# Refining a nanobody against a Porphyromonas DUF4377 domain-containing protein

Target, the DUF4377 domain-containing protein: MNNTIEEDWTEDITILVASDIVDFYPFENNGIPTKGIKVKEESDKVWKSLPVTFIAGFNYESGYEYKLQVLKNHLARHPMDGLAYSYSLKEIIYKKKVVNIP

Starting nanobody, numbered sequentially like the target: QVQLQESGGGLVQPGGSLRLSCAASGSTVSINIMGWYRQDPGKGRELVALIFKGGSTHYAGSVKGRFTISRDNAKNTVYLEMSSLKPEDTAVYYCNAYVFGPGGYAGNFWGQGTQVTVSS

All structures and effects described here come from computation, not from experiment.

## 1. Y105R/N108D

In this model, Y105R/N108D appears to leave the binder far worse at binding the target. In CDR3, Tyr105 packs against target Phe24 and Pro51, whereas arginine only grazes Pro26. Binder Asn108 hydrogen-bonds to the backbone of target Thr53 and Phe54; aspartate bonds to the Gly57 backbone instead, and the binder shifts. Either new charge could be responsible.

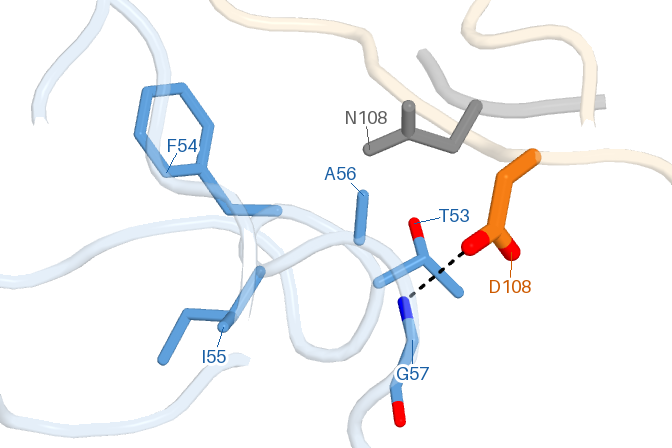
N108D beside target Thr53 to Gly57, with the old side chain gray, the new one orange and target residues blue. Here and below, any dashes link polar atoms that lie close in one sampled model; the text follows the consensus of the predictions, so the two can differ.

## 2. G54E

The complex bearing G54E is predicted to be looser than that of the parent sequence. Like glycine, this CDR2 glutamate makes only glancing contact, with target Asp8 and now Arg77. Repulsion from Asp8 is possible, and several CDR3 contacts also rearrange.

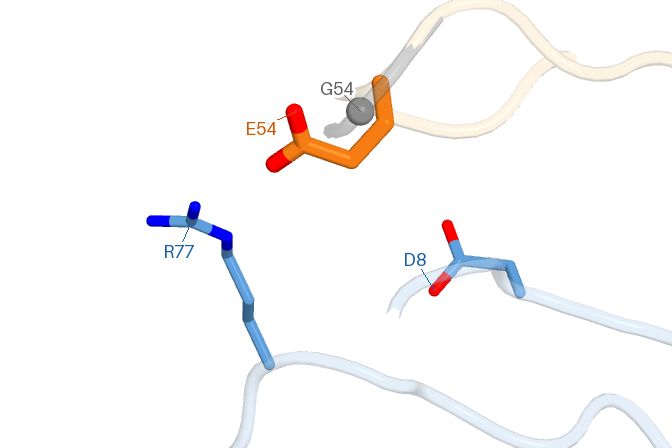
G54E with target Asp8 and Arg77.

## 3. S56K/N108I

The predicted effect of S56K/N108I on target engagement is negligible. Lys56 in CDR2 packs against target Asp8, which serine only brushes. Ile108 still meets target Ala56 but cannot make asparagine's side-chain hydrogen bonds. Gains and losses may cancel.

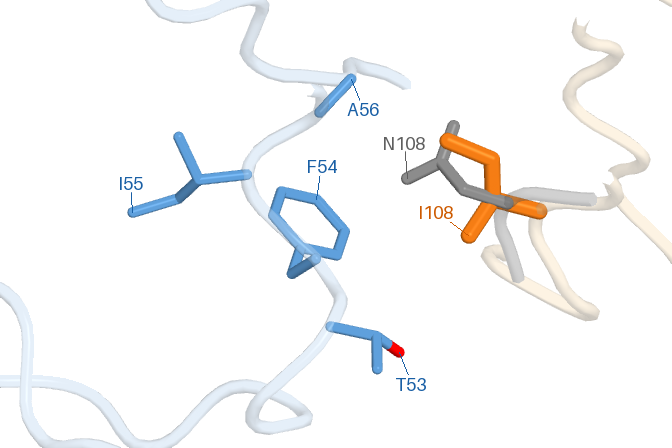
N108I with target Thr53 to Ala56.

## 4. I33F/P102A

The modelled grip of the I33F/P102A variant neither tightens nor loosens appreciably. Phe33 in CDR1 keeps isoleucine's contacts with target Asn73 and Leu75 and adds Ser86, while Ala102 in CDR3 gives up proline's contact with target Glu28. Position 33 seems to have room for a larger hydrophobic group.

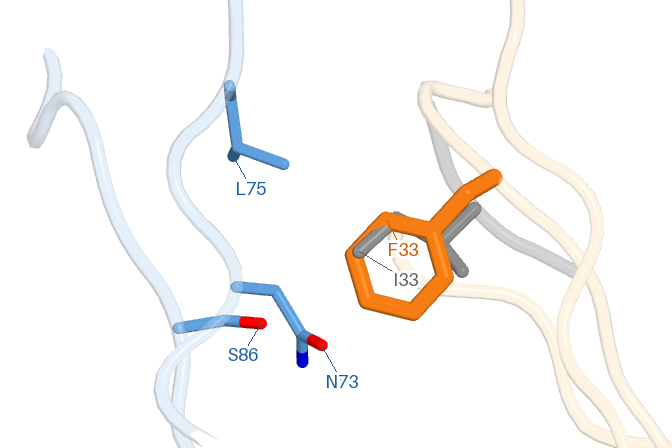
I33F with target Asn73, Leu75 and Ser86.

## 5. F52L

Predicted binding after F52L is weaker. Phe52 in CDR2 spans target Asp8, Thr10, Asn73 and Leu75, but leucine reaches only Asp8 and Leu75. The broad ring probably covers this patch better than a smaller, branched side chain can.

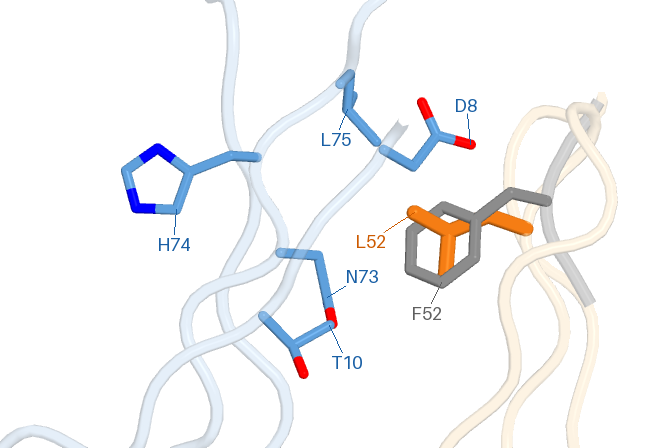
F52L with target Asp8, Thr10 and Asn73 to Leu75.

## 6. L50R/Y105F

L50R/Y105F is predicted to be highly unfavorable. In the parent sequence, Leu50 of CDR2 lies loosely against target Leu71, Asn73 and Ser88, and Tyr105 rests on target Phe24 and Pro51. The candidate cannot be placed reliably, so its contacts are unknown. Adding a charge is chemically more drastic than removing a hydroxyl, but the pair does not separate them.

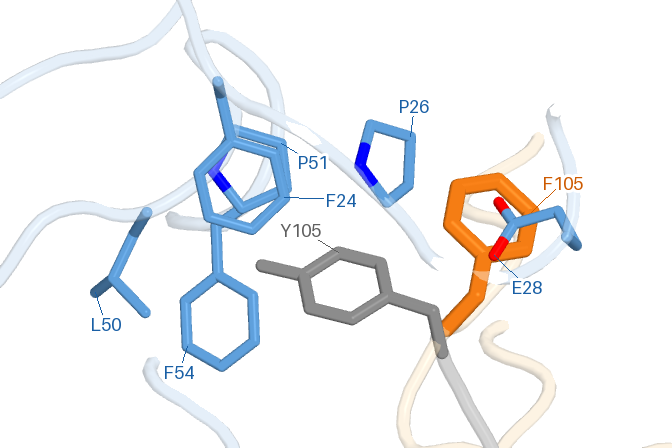
Y105F, laid onto the earlier design's pose, with target Phe24, Pro26 and Pro51 among the residues drawn.

## 7. F100L

In this model, F100L appears to leave the binder no better or worse at binding. Phe100 in CDR3 packs against target Leu75, His78 and Pro79; leucine only skims Phe54, Leu75 and Ser86. The binder shifts, and new framework contacts with target Leu89 and Lys90 may compensate. The parent sequence stays unchanged.

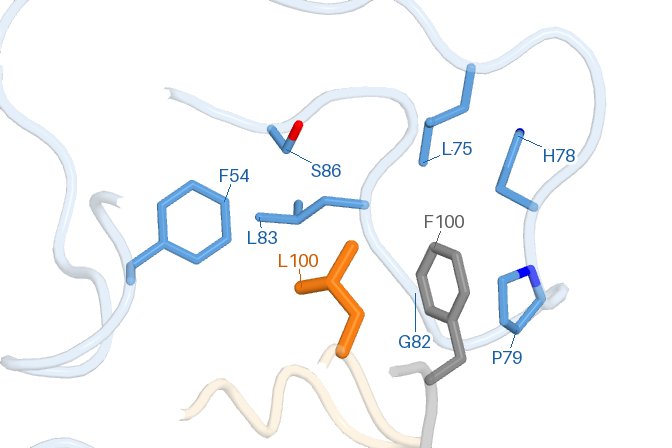
F100L amid target residues including Phe54, Leu75, His78, Pro79 and Ser86.

## 8. L50K

The complex bearing L50K is predicted to be far looser than that of the parent sequence, and again no dependable pose emerges. Both positive side chains tried here accompany this result, suggesting that the uncharged surface around target Leu71, Asn73 and Ser88 cannot repay the cost of removing a charge from water.

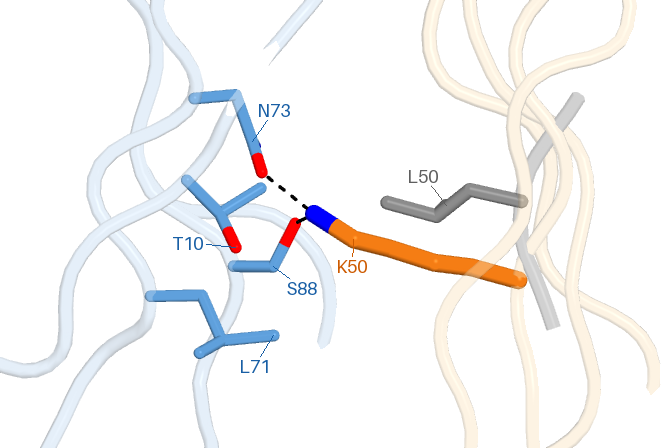
L50K with target Thr10, Leu71, Asn73 and Ser88.

## 9. G54S/H58R

The predicted effect of G54S/H58R on target engagement is a large reduction. In CDR2, Ser54 only brushes target Asp8 and Arg77, while Arg58 trades histidine's packing on target Leu71 for packing and a hydrogen bond at Thr10. Losing the Leu71 contact may matter, as may replacing the flexible glycine.

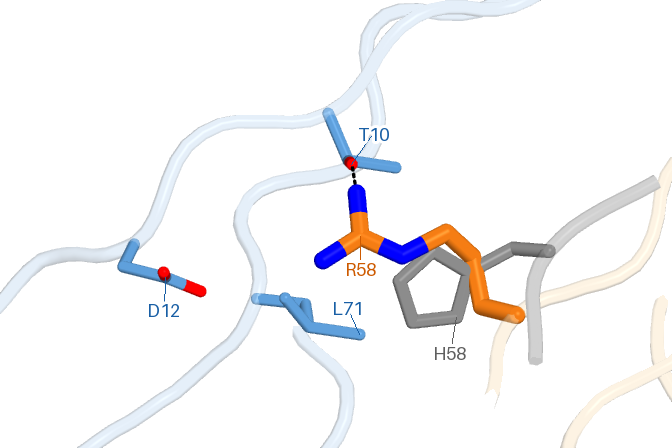
H58R with target Thr10, Asp12 and Leu71.

## 10. Y98F/F100L

The modelled grip of the Y98F/F100L variant tightens. Phe98 in CDR3 loses tyrosine's hydrogen bond to the target Tyr85 backbone but still packs against Phe54 and Ser86. Leu100 now settles against target Leu75, Pro79 and Leu83. Since F100L alone is neutral, removing the hydroxyl seems to help, at least alongside leucine. This candidate becomes the parent sequence.

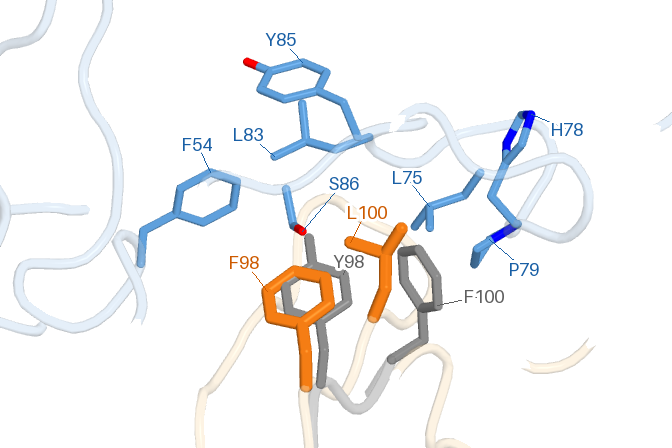
Y98F/F100L with target residues including Phe54, Leu75, Pro79, Leu83 and Ser86.

## 11. L50Y/L100I

Predicted binding after L50Y/L100I is about the same. Tyr50 packs against target Leu71 and Asn73 and hydrogen-bonds to the latter, so bulk alone probably does not explain the arginine and lysine results. Ile100 loses target Leu83, and binder Tyr37 loses its hydrogen bond to target Ser88, perhaps offsetting the gain.

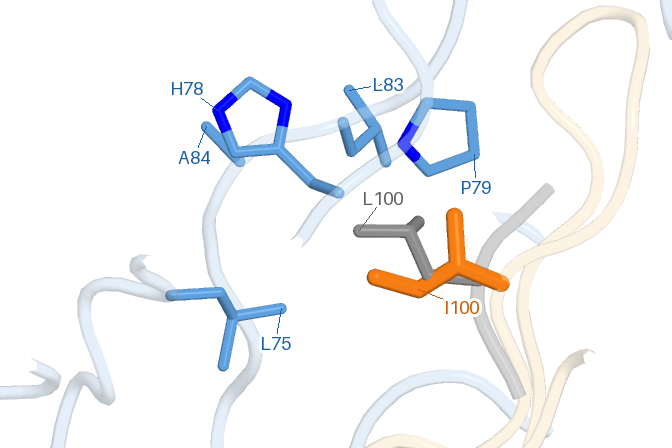
L100I with target Leu75, His78, Pro79, Leu83 and Ala84.

## 12. G103N

G103N has essentially no predicted effect on binding. In CDR3, asparagine packs against target Phe27, which glycine only grazes, but this small addition apparently contributes little.

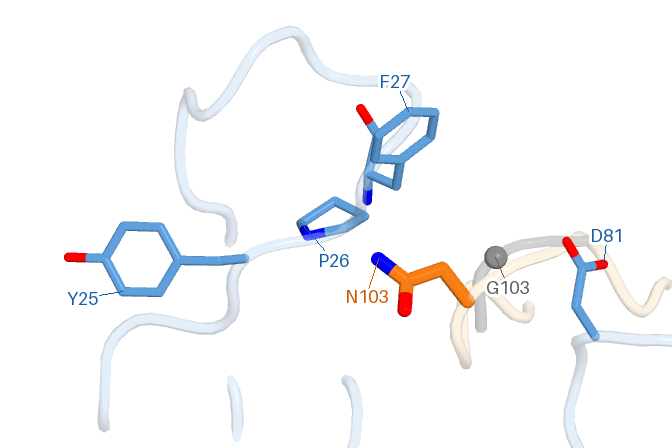
G103N with target Tyr25 to Phe27 and Asp81.

## 13. G104L

In this model, G104L appears to leave the binder better at binding. Gly104 in CDR3 scarcely meets target Asp81 and Gly82. Leucine packs against target Phe24, Pro26 and Leu83, and its backbone hydrogen-bonds to that of Pro26. Covering this hydrophobic patch is the likely benefit, although binder Ser56 also gains a hydrogen bond to target Asp8. G104L joins the parent sequence.

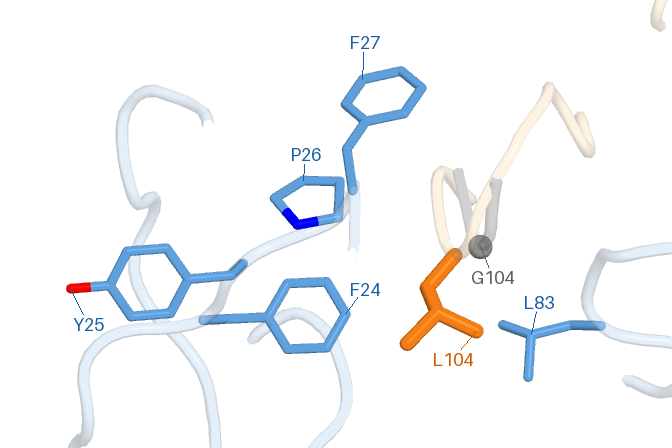
G104L with target Phe24 to Phe27 and Leu83.

## 14. F98H

The complex bearing F98H is predicted to be far looser than that of the parent sequence. Histidine leaves target Phe54 and Ser86 for Ala56. Binder Leu100 also loses target Leu83, and binder Leu104 loses its backbone hydrogen bond. A smaller, polar ring seems to unsettle the hydrophobic packing of CDR3.

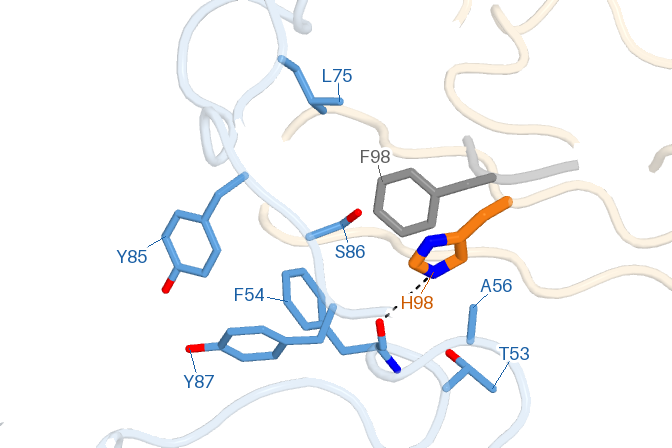
F98H with target residues including Phe54, Ala56 and Ser86.

## 15. K53R/F98L

The predicted effect of K53R/F98L on target engagement is negligible. Arg53 in CDR2 packs against target Arg77 as lysine does. Leu98 keeps target Ser86 but loses Phe54, while binder Gly103 gains a backbone hydrogen bond to target Asp81. Hydrophobicity may matter more than aromaticity at position 98.

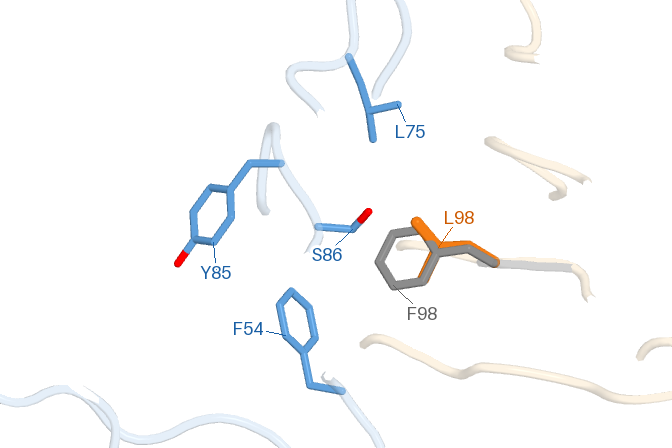
F98L with target Phe54, Leu75, Tyr85 and Ser86.

## 16. S56T/T57A

The modelled grip of the S56T/T57A variant tightens. In CDR2, Thr56 packs against target Asp8 without serine's hydrogen bond, and neither threonine nor alanine at 57 makes a lasting target contact. The contacts do not explain the gain. Both substitutions enter the parent sequence.

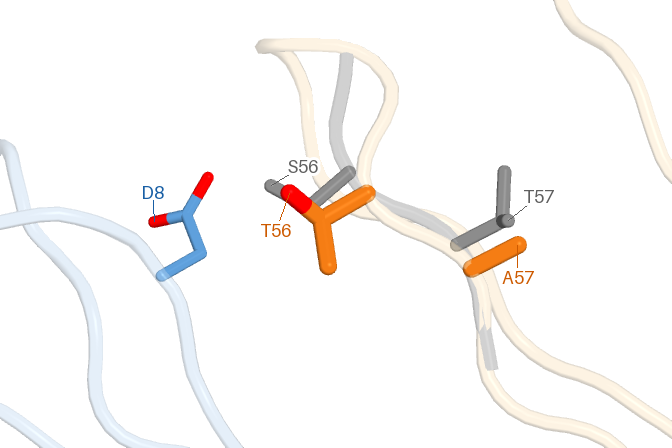
S56T/T57A with target Asp8.

## 17. I33N/Y105L

Predicted binding after I33N/Y105L is much weaker. Asn33 gives up isoleucine's packing on target Asn73 and Leu75, and the binder shifts. Tyr105 only brushes target Pro26 in this parent sequence, and leucine makes no lasting contact. The lost hydrophobic packing at 33 is a plausible cause, though it is not isolated.

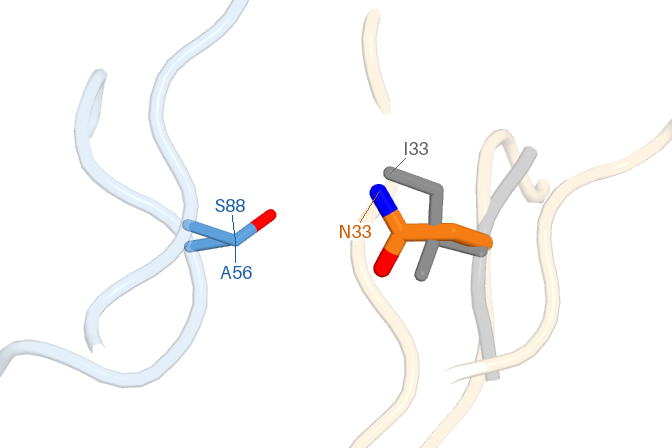
I33N with target Ala56 and Ser88, the old binder laid onto the new pose.

## 18. L100F

L100F is predicted to be highly unfavorable. The restored phenylalanine meets target Leu75, Pro79 and Leu83, just as leucine does, but binder Leu104 loses target Phe24 and Leu83. A ring that is acceptable in the starting design may now crowd out Leu104, so a substitution's value can depend on its neighbors.

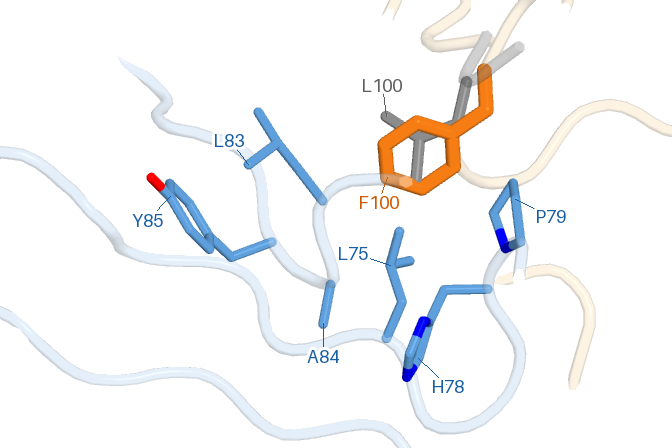
L100F with target Leu75, His78, Pro79 and Leu83 to Tyr85.

## 19. L50I/L104W

In this model, L50I/L104W appears to leave the binder worse at binding. Ile50 packs more closely against target Leu71 and Asn73. Trp104 keeps target Phe24 and Leu83 but loses the backbone hydrogen bond to Pro26, perhaps because its bulk displaces the loop. Either substitution could carry the cost.

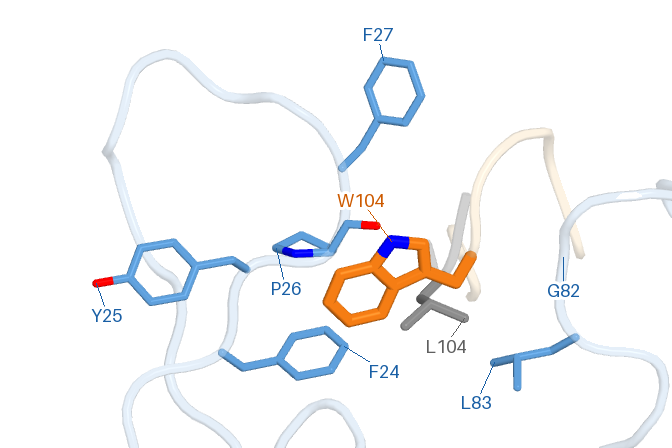
L104W with target Phe24 to Phe27, Gly82 and Leu83.

## The resulting design

The best design is candidate 16, carrying S56T/T57A/Y98F/F100L/G104L. It is predicted to bind far better than the starting nanobody, with a confidently modelled interface.

Final sequence: QVQLQESGGGLVQPGGSLRLSCAASGSTVSINIMGWYRQDPGKGRELVALIFKGGTAHYAGSVKGRFTISRDNAKNTVYLEMSSLKPEDTAVYYCNAFVLGPGLYAGNFWGQGTQVTVSS

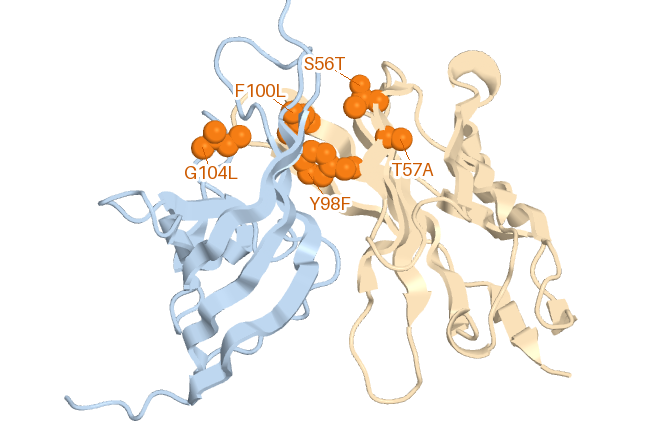
The final complex, with the target pale blue, the binder pale orange and side chains that differ from the start as orange spheres.

## What this target wants

The predictions favor well-fitted hydrophobic side chains in CDR3: Phe98 against target Phe54 and Ser86, Leu100 against target Leu75, Pro79 and Leu83, and Leu104 against target Phe24 and Leu83, with its backbone bonded to Pro26. They also favor a hydrophobic residue at binder position 33 and the ring of Phe52, both meeting target Asn73 and Leu75, along with the Thr56/Ala57 pair in CDR2.

The binder's framework Tyr37 and Trp110 cover target Ala56 and Gly57, its His58 covers target Leu71, and its Asn108 bonds to the backbone of target Thr53 and Phe54.

On the binder, the predictions argue against positive charge at 50, leucine at 52, glutamate at 54, histidine at 98, and phenylalanine at 100 once Phe98 and Leu104 are present.